Side chains at the interface of a minibinder and IF-3

The starting design is a 67-residue minibinder that rests two helices against translation initiation factor IF-3 from Mycoplasmoides. Every structure and binding effect described here is computed, and none is measured.

Target sequence: MIQLAQNAKHPSKKEQKPLVNEQIAFNQFTLIDENSTNLGIVKMENALKLAQEKQLDLVLIAPNPTKPIVKLLDFGRYTYDLKRKKRQAKKNQTIIQTKEVVVKPTIAKHDLEFRAKQSKNWIEKGHHVKFIVRAFGRVSTRIELIEKVFDDFYQLVKDVVEIQKPLTASSKTMYAALLVPLKR

Starting binder sequence: NEYVERVKRWLRQYERDRAFLRRLLARYRREGDAERAADTEHQIRVVGMFIRIAQKYLPHAERLAAQ

The predicted pose of the binder on its target:
Amino acid sequence: MIQLAQNAKHPSKKEQKPLVNEQIAFNQFTLIDENSTNLGIVKMENALKLAQEKQLDLVLIAPNPTKPIVKLLDFGRYTYDLKRKKRQAKKNQTIIQTKEVVVKPTIAKHDLEFRAKQSKNWIEKGHHVKFIVRAFGRVSTRIELIEKVFDDFYQLVKDVVEIQKPLTASSKTMYAALLVPLKR
Amino acid sequence: NEYVERVKRWLRQYERDRAFLRRLLARYRREGDAERAADTEHQIRVVGMFIRIAQKYLPHAERLAAQ
Repeated sequence: MIQLAQNAKHPSKKEQKPLVNEQIAFNQFTLIDENSTNLGIVKMENALKLAQEKQLDLVLIAPNPTKPIVKLLDFGRYTYDLKRKKRQAKKNQTIIQTKEVVVKPTIAKHDLEFRAKQSKNWIEKGHHVKFIVRAFGRVSTRIELIEKVFDDFYQLVKDVVEIQKPLTASSKTMYAALLVPLKR
Repeated sequence: NEYVERVKRWLRQYERDRAFLRRLLARYRREGDAERAADTEHQIRVVGMFIRIAQKYLPHAERLAAQ
């Protein structure tokens, strides 16, 4: 039980092959025909005869031992379609990265504007931005500077982001917020 | 709206945190524990900053939700 569940988690290199025809370990099951009509519970013997007559295969769709479901279909076509769908899903997979922007509270306006432009570009691509303020030395006690630099940065990006995690202190000298693309 | 509710939740949590810290500060002052009192005062100032930020951006979140 537990081992099968672990084999189903992603990403997995293992392919799960559907069980077909005589590989199906149930003597009776709910059979769905090629037109998606539910034929009710049928015995394996009769399902195999029907598959042979129609030149189709029996494919186990739902392996639930109390309600196994088997479908009549062309297995070659089914596996081709399944492989094509998997290749398309992998091709379309988006990797979301969290980009860090680290500033001091005393950052120059022009440099902050550059960081904001850079952050907007990442946000447009779907990435997340962790905005980090590092306040060393005497500056670490001047929270008004930390507040100001965060406010200035947020004003530059507010039309394209939501704040996912608010500005919080991770130490006496470090404050961070997590910004994500605005949902539309 | 999910974003508006998120900001409201942060504000409520920060206000609870500040109330707790104010109680601790009062205790440390009664006990004469100057070091812990000073540290607690700093924490209250930091949480106050978080509250101001949440209050400032709540109206913007609400405008975005109305669009």

Binder helix 1 lays Tyr3, Arg6, Trp10 and Tyr14 along a target strand and loop, from Glu162 to Pro166. Helix 2 sets Met49, Phe50, Ile53 and Tyr57 against a hydrophobic surface that includes target Ile143, Phe150, Leu167 and Tyr175. Alongside, binder Arg52 and Lys56 form salt bridges with target Glu147 and Asp151. Each trial is built on and compared with the best design so far, called the reference.

In trial 1, the Trp10Leu variant shows poorer predicted binding. The binder's tryptophan spans target Ile163 through Pro166, whereas leucine reaches only Pro166. The binder shifts, and its Glu2 and Arg6 lose their salt bridges. The broad indole ring probably helps hold helix 1 in place, and Trp10 stays.

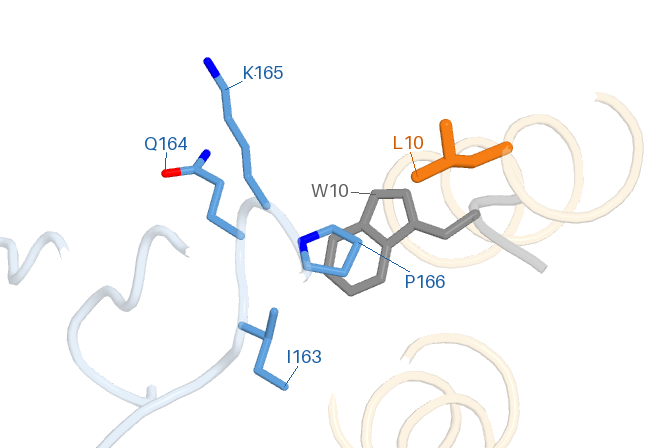
Trp10Leu is shown with the old side chain in gray, the new one in orange, and target Ile163, Gln164, Lys165 and Pro166 in blue. Here and below, any dashes link polar atoms that lie close in one sampled model; the text goes by what most predictions agree on, which may be fewer bonds.

Trial 2 evaluates Gln43Lys, which is predicted to help binding. Neither side chain at this helix 2 position makes a lasting contact with the target, so the contacts do not explain the gain. Lys43 enters the reference.

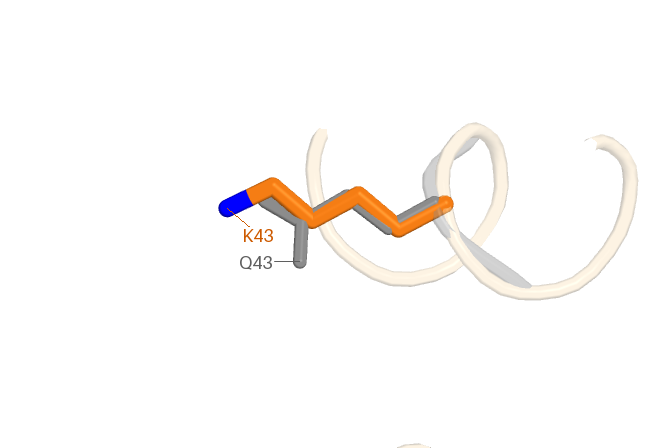
Gln43Lys is shown with no target residue close enough to draw.

Under Met49Tyr and Leu64Arg, in trial 3, predicted affinity moves sharply downward. In the reference, binder Met49 nestles among target Ile143, Ile146, Glu147 and Tyr175, and binder Leu64 meets target Leu182. The variant cannot be placed reliably, so its contacts are unknown. A rigid ring or a charge could each disturb a largely nonpolar contact, but the blame cannot be divided. Neither mutation is kept.

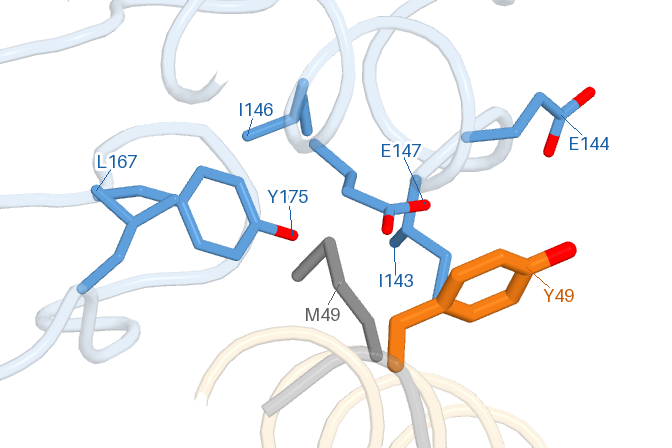
Met49Tyr is shown with target Ile143, Ile146, Glu147, Leu167 and Tyr175.

For Arg6Lys, in trial 4, predicted binding takes no clear direction. Lysine keeps the salt bridge to target Glu162 and the hydrogen bond to the backbone of target Ile163. Binder Tyr3 and Trp10 lose some packing at no evident cost, and the reference stands.

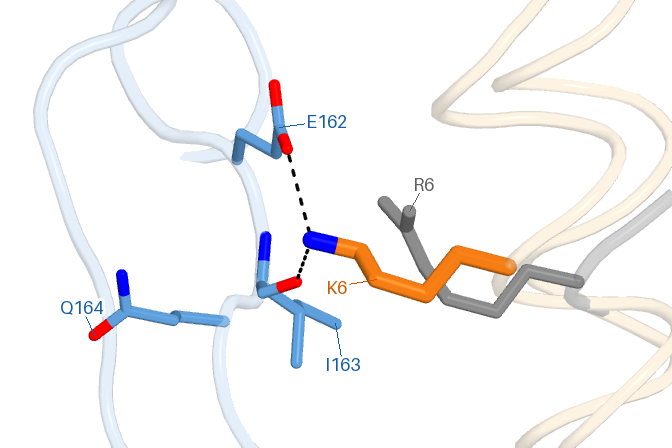
Arg6Lys is shown beside target Glu162, Ile163 and Gln164.

In trial 5, the Arg52Val variant shows far poorer modelled binding. Arginine pairs with target Glu147, which the short, uncharged valine only grazes. The lost salt bridge is a likely cause, and valine's weaker preference for helices may add to it. Arg52 stays.

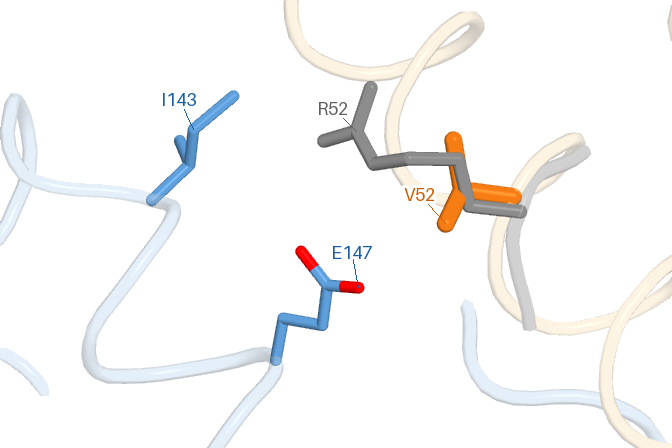
Arg52Val is shown beside target Ile143 and Glu147.

Trial 6 evaluates Val46Ala, which hurts computed binding and is set aside. Both side chains only brush target Ile143 and Tyr175, so the contacts offer little explanation. Valine may fill space at the edge of the interface that alanine leaves open.

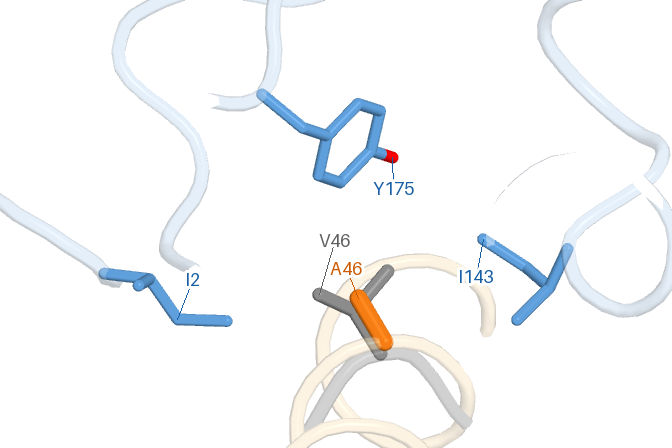
Val46Ala is shown near target Ile143 and Tyr175.

Under Met49Trp and Arg52Tyr, in trial 7, expected affinity falls steeply. Tryptophan keeps target Ile143 and Glu147 and picks up Glu144, but loses Ile146 and Tyr175. Tyrosine gives up the Glu147 salt bridge and finds no stable partner. Binder Ile53 also leaves target Phe150, and a new salt bridge from binder Arg45 to target Glu144 does not compensate. Since replacing Arg52 alone is costly, the tryptophan's share is uncertain. The reference stands.

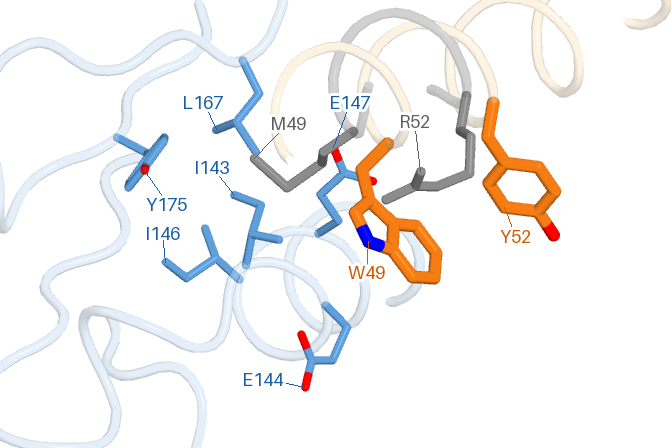
Met49Trp and Arg52Tyr are shown with target Ile143, Glu144, Ile146, Glu147 and Tyr175.

For Tyr3Trp with Phe50Trp, in trial 8, the predicted direction of binding is downward. Binder Trp3 keeps its backbone hydrogen bond to target Ile163 but trades packing there for Leu182. Binder Trp50 gains a hydrogen bond to the backbone of target Leu167 and loses Tyr175. Nearby contacts rearrange, with binder Tyr57 leaving target Phe150 and bonding to Gln155. Either larger ring may be responsible, and neither is kept.

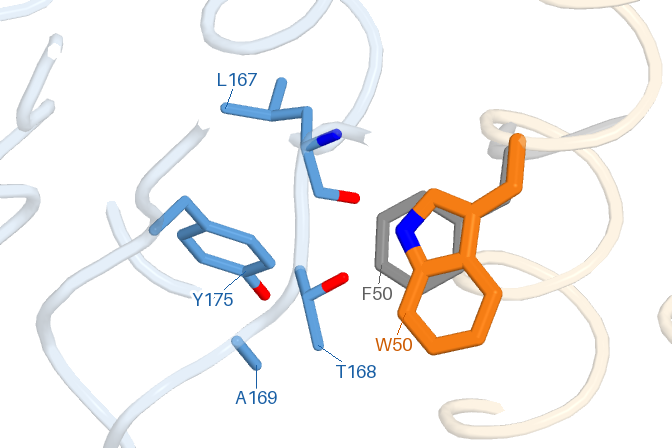
Phe50Trp is shown with target Leu167, Thr168, Ala169 and Tyr175.

In trial 9, the Phe50Gln variant shows better predicted binding. Phenylalanine lies against target Leu167, Thr168 and Tyr175, while glutamine instead hydrogen bonds to the Leu167 backbone. Binder Val46 now settles against target Tyr175, and binder Met49 reaches target Leu167. Tryptophan makes that hydrogen bond too, so glutamine's advantage may lie in supplying it with less bulk. Gln50 joins the reference.

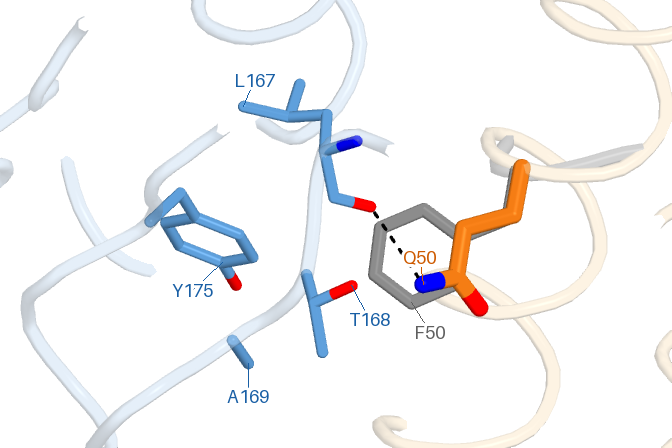
Phe50Gln is shown with target Leu167, Thr168, Ala169 and Tyr175.

Trial 10 evaluates Val46Gly with Tyr57Phe, a pair that badly hurts modelled binding. Glycine loses valine's contact with target Tyr175 and tends to destabilize helices. Phenylalanine stays against target Phe150, Tyr154 and Ile163, but without the hydroxyl it loses Asp151. The earlier alanine result casts suspicion on position 46, though this trial isolates neither mutation. Both are dropped.

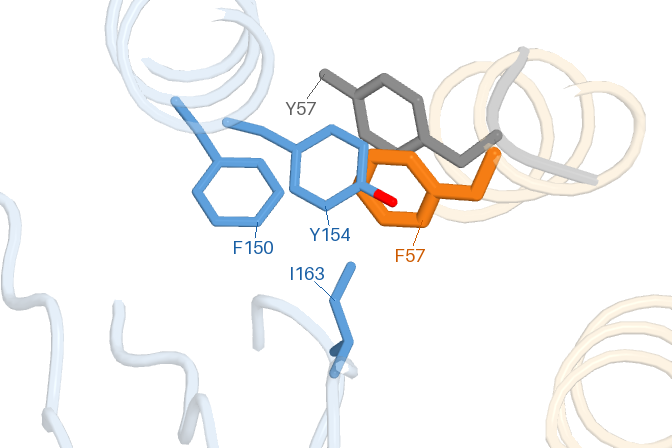
Tyr57Phe is shown with target Phe150, Tyr154 and Ile163, with the old binder laid onto the new pose.

Under Arg6Tyr, in trial 11, computed affinity moves far downward. Arginine's links to target Glu162 and Ile163 give way to packing and a backbone hydrogen bond at Gln164. Binder Trp10 loses target Gln164, binder Tyr3 loses its hydrogen bond to target Tyr154, and binder Tyr57 leaves target Phe150. The ring seems to unsettle both helices, and the reference stands.

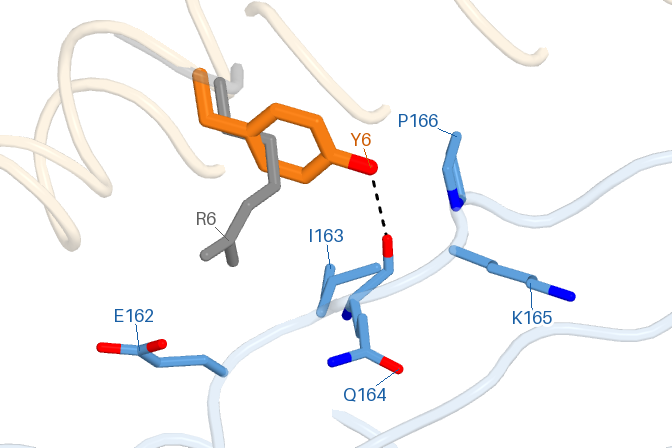
Arg6Tyr is shown along target Glu162 through Pro166.

For Arg6Asn, in trial 12, predicted binding stays about level. Asparagine holds no persistent target contact, so the bonds to target Glu162 and Ile163 appear dispensable. This suggests that tyrosine's penalty comes from accommodating its ring more than from losing the charge. The reference retains Arg6.

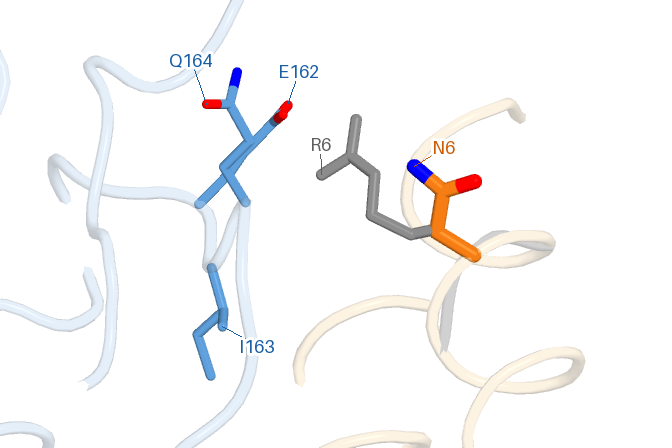
Arg6Asn is shown beside target Glu162, Ile163 and Gln164.

In trial 13, the variant with Ile53Leu and His60Asn shows better predicted binding. Leucine keeps target Phe150 and Leu167 and also reaches Glu147 and Asp151. Asparagine preserves histidine's hydrogen bond to the backbone of target Lys158 and replaces packing against Tyr154 with a hydrogen bond. Binder Arg63 gains a salt bridge to target Asp159, while binder Tyr3 and Tyr57 lose their hydrogen bonds to target Tyr154 and Asp151, respectively. Leucine's different branching, the compact amide or both may account for the gain, and both enter the reference.

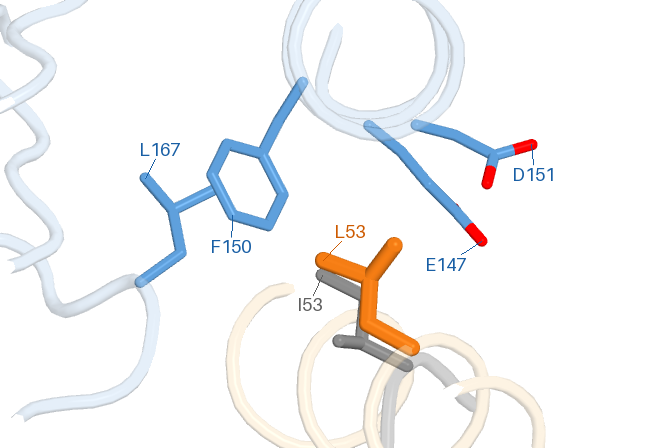
Ile53Leu is shown with target Glu147, Phe150, Asp151 and Leu167.

Trial 14 evaluates Met49Asp, which is predicted to hurt binding severely. Methionine's contacts with target Ile143, Ile146, Leu167 and Tyr175 disappear, and aspartate puts a negative charge beside target Glu147. Binder Val46, Arg52 and Leu53 lose packing too. Lost hydrophobic contact and charge repulsion probably act together, and Met49 stays.

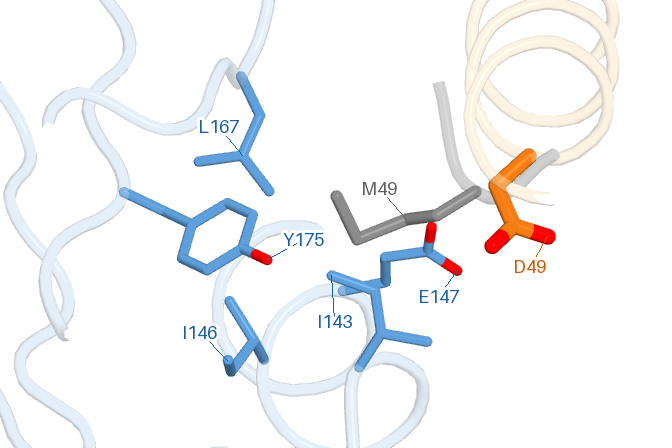
Met49Asp is shown among target Ile143, Ile146, Glu147, Leu167 and Tyr175.

Under His42Gln, in trial 15, expected affinity hardly moves. Histidine leans on target Ile143, while glutamine only skims target Ser140, Thr141 and Tyr175. The histidine contact seems to contribute little, and the reference is unchanged.

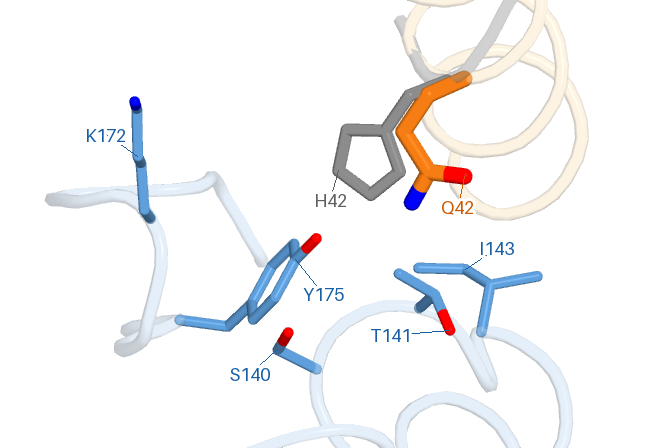
His42Gln is shown near target Ser140, Thr141, Ile143 and Tyr175.

For Arg45Lys, in trial 16, modelled binding shifts in neither direction appreciably. Arginine lightly touches target Thr141 and Ile143, and lysine just brushes Ile143. The exchange preserves charge at a marginal contact, which may be why it is tolerated. The reference keeps Arg45.

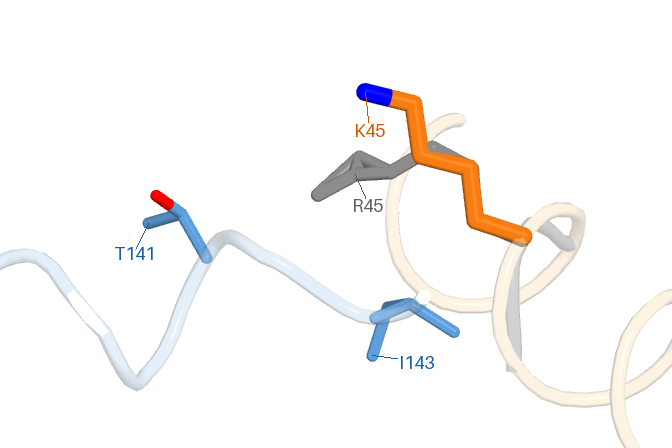
Arg45Lys is shown near target Thr141 and Ile143.

The best design overall is the reference from trial 13, carrying Gln43Lys, Phe50Gln, Ile53Leu and His60Asn. It is predicted to bind far better than the starting design.

Final binder sequence: NEYVERVKRWLRQYERDRAFLRRLLARYRREGDAERAADTEHKIRVVGMQIRLAQKYLPNAERLAAQ

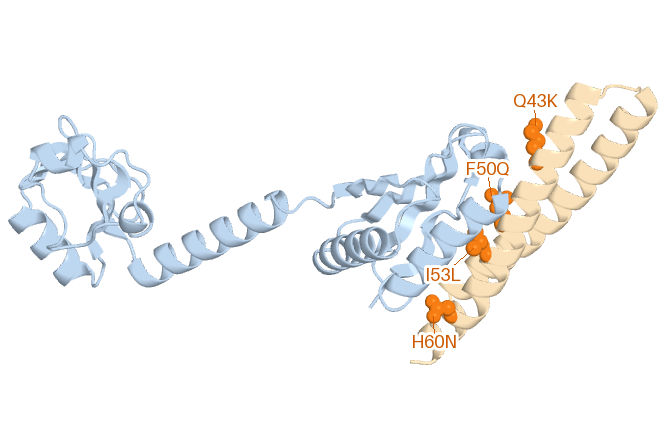
The final complex is shown with the target in pale blue, the binder in pale orange, and the side chains that differ from the start as orange spheres.

Against this target, the predictions favor a hydrophobic center on binder helix 2, with flexible methionine at 49 and valine at 46, accompanied in the best design by Leu53 and Tyr57 over target Phe150. Around that center they favor polar binder side chains: arginine at 52 for target Glu147 and glutamine at 50 for the target Leu167 backbone. Binder Leu53 and Asn60 are supported only as a pair, and Lys43 is favored without a contact to explain it. On helix 1, they favor a broad tryptophan at 10 across the target strand and loop.

Binder position 6 tolerates lysine or asparagine, 42 tolerates glutamine, and 45 tolerates lysine. The predictions disfavor shrinking the binder's Trp10 or Val46, giving up its Arg52 salt bridge, placing tyrosine at 6, or placing an acid at 49. Aromatic rings at 49 also warrant caution, although they appear only alongside other mutations.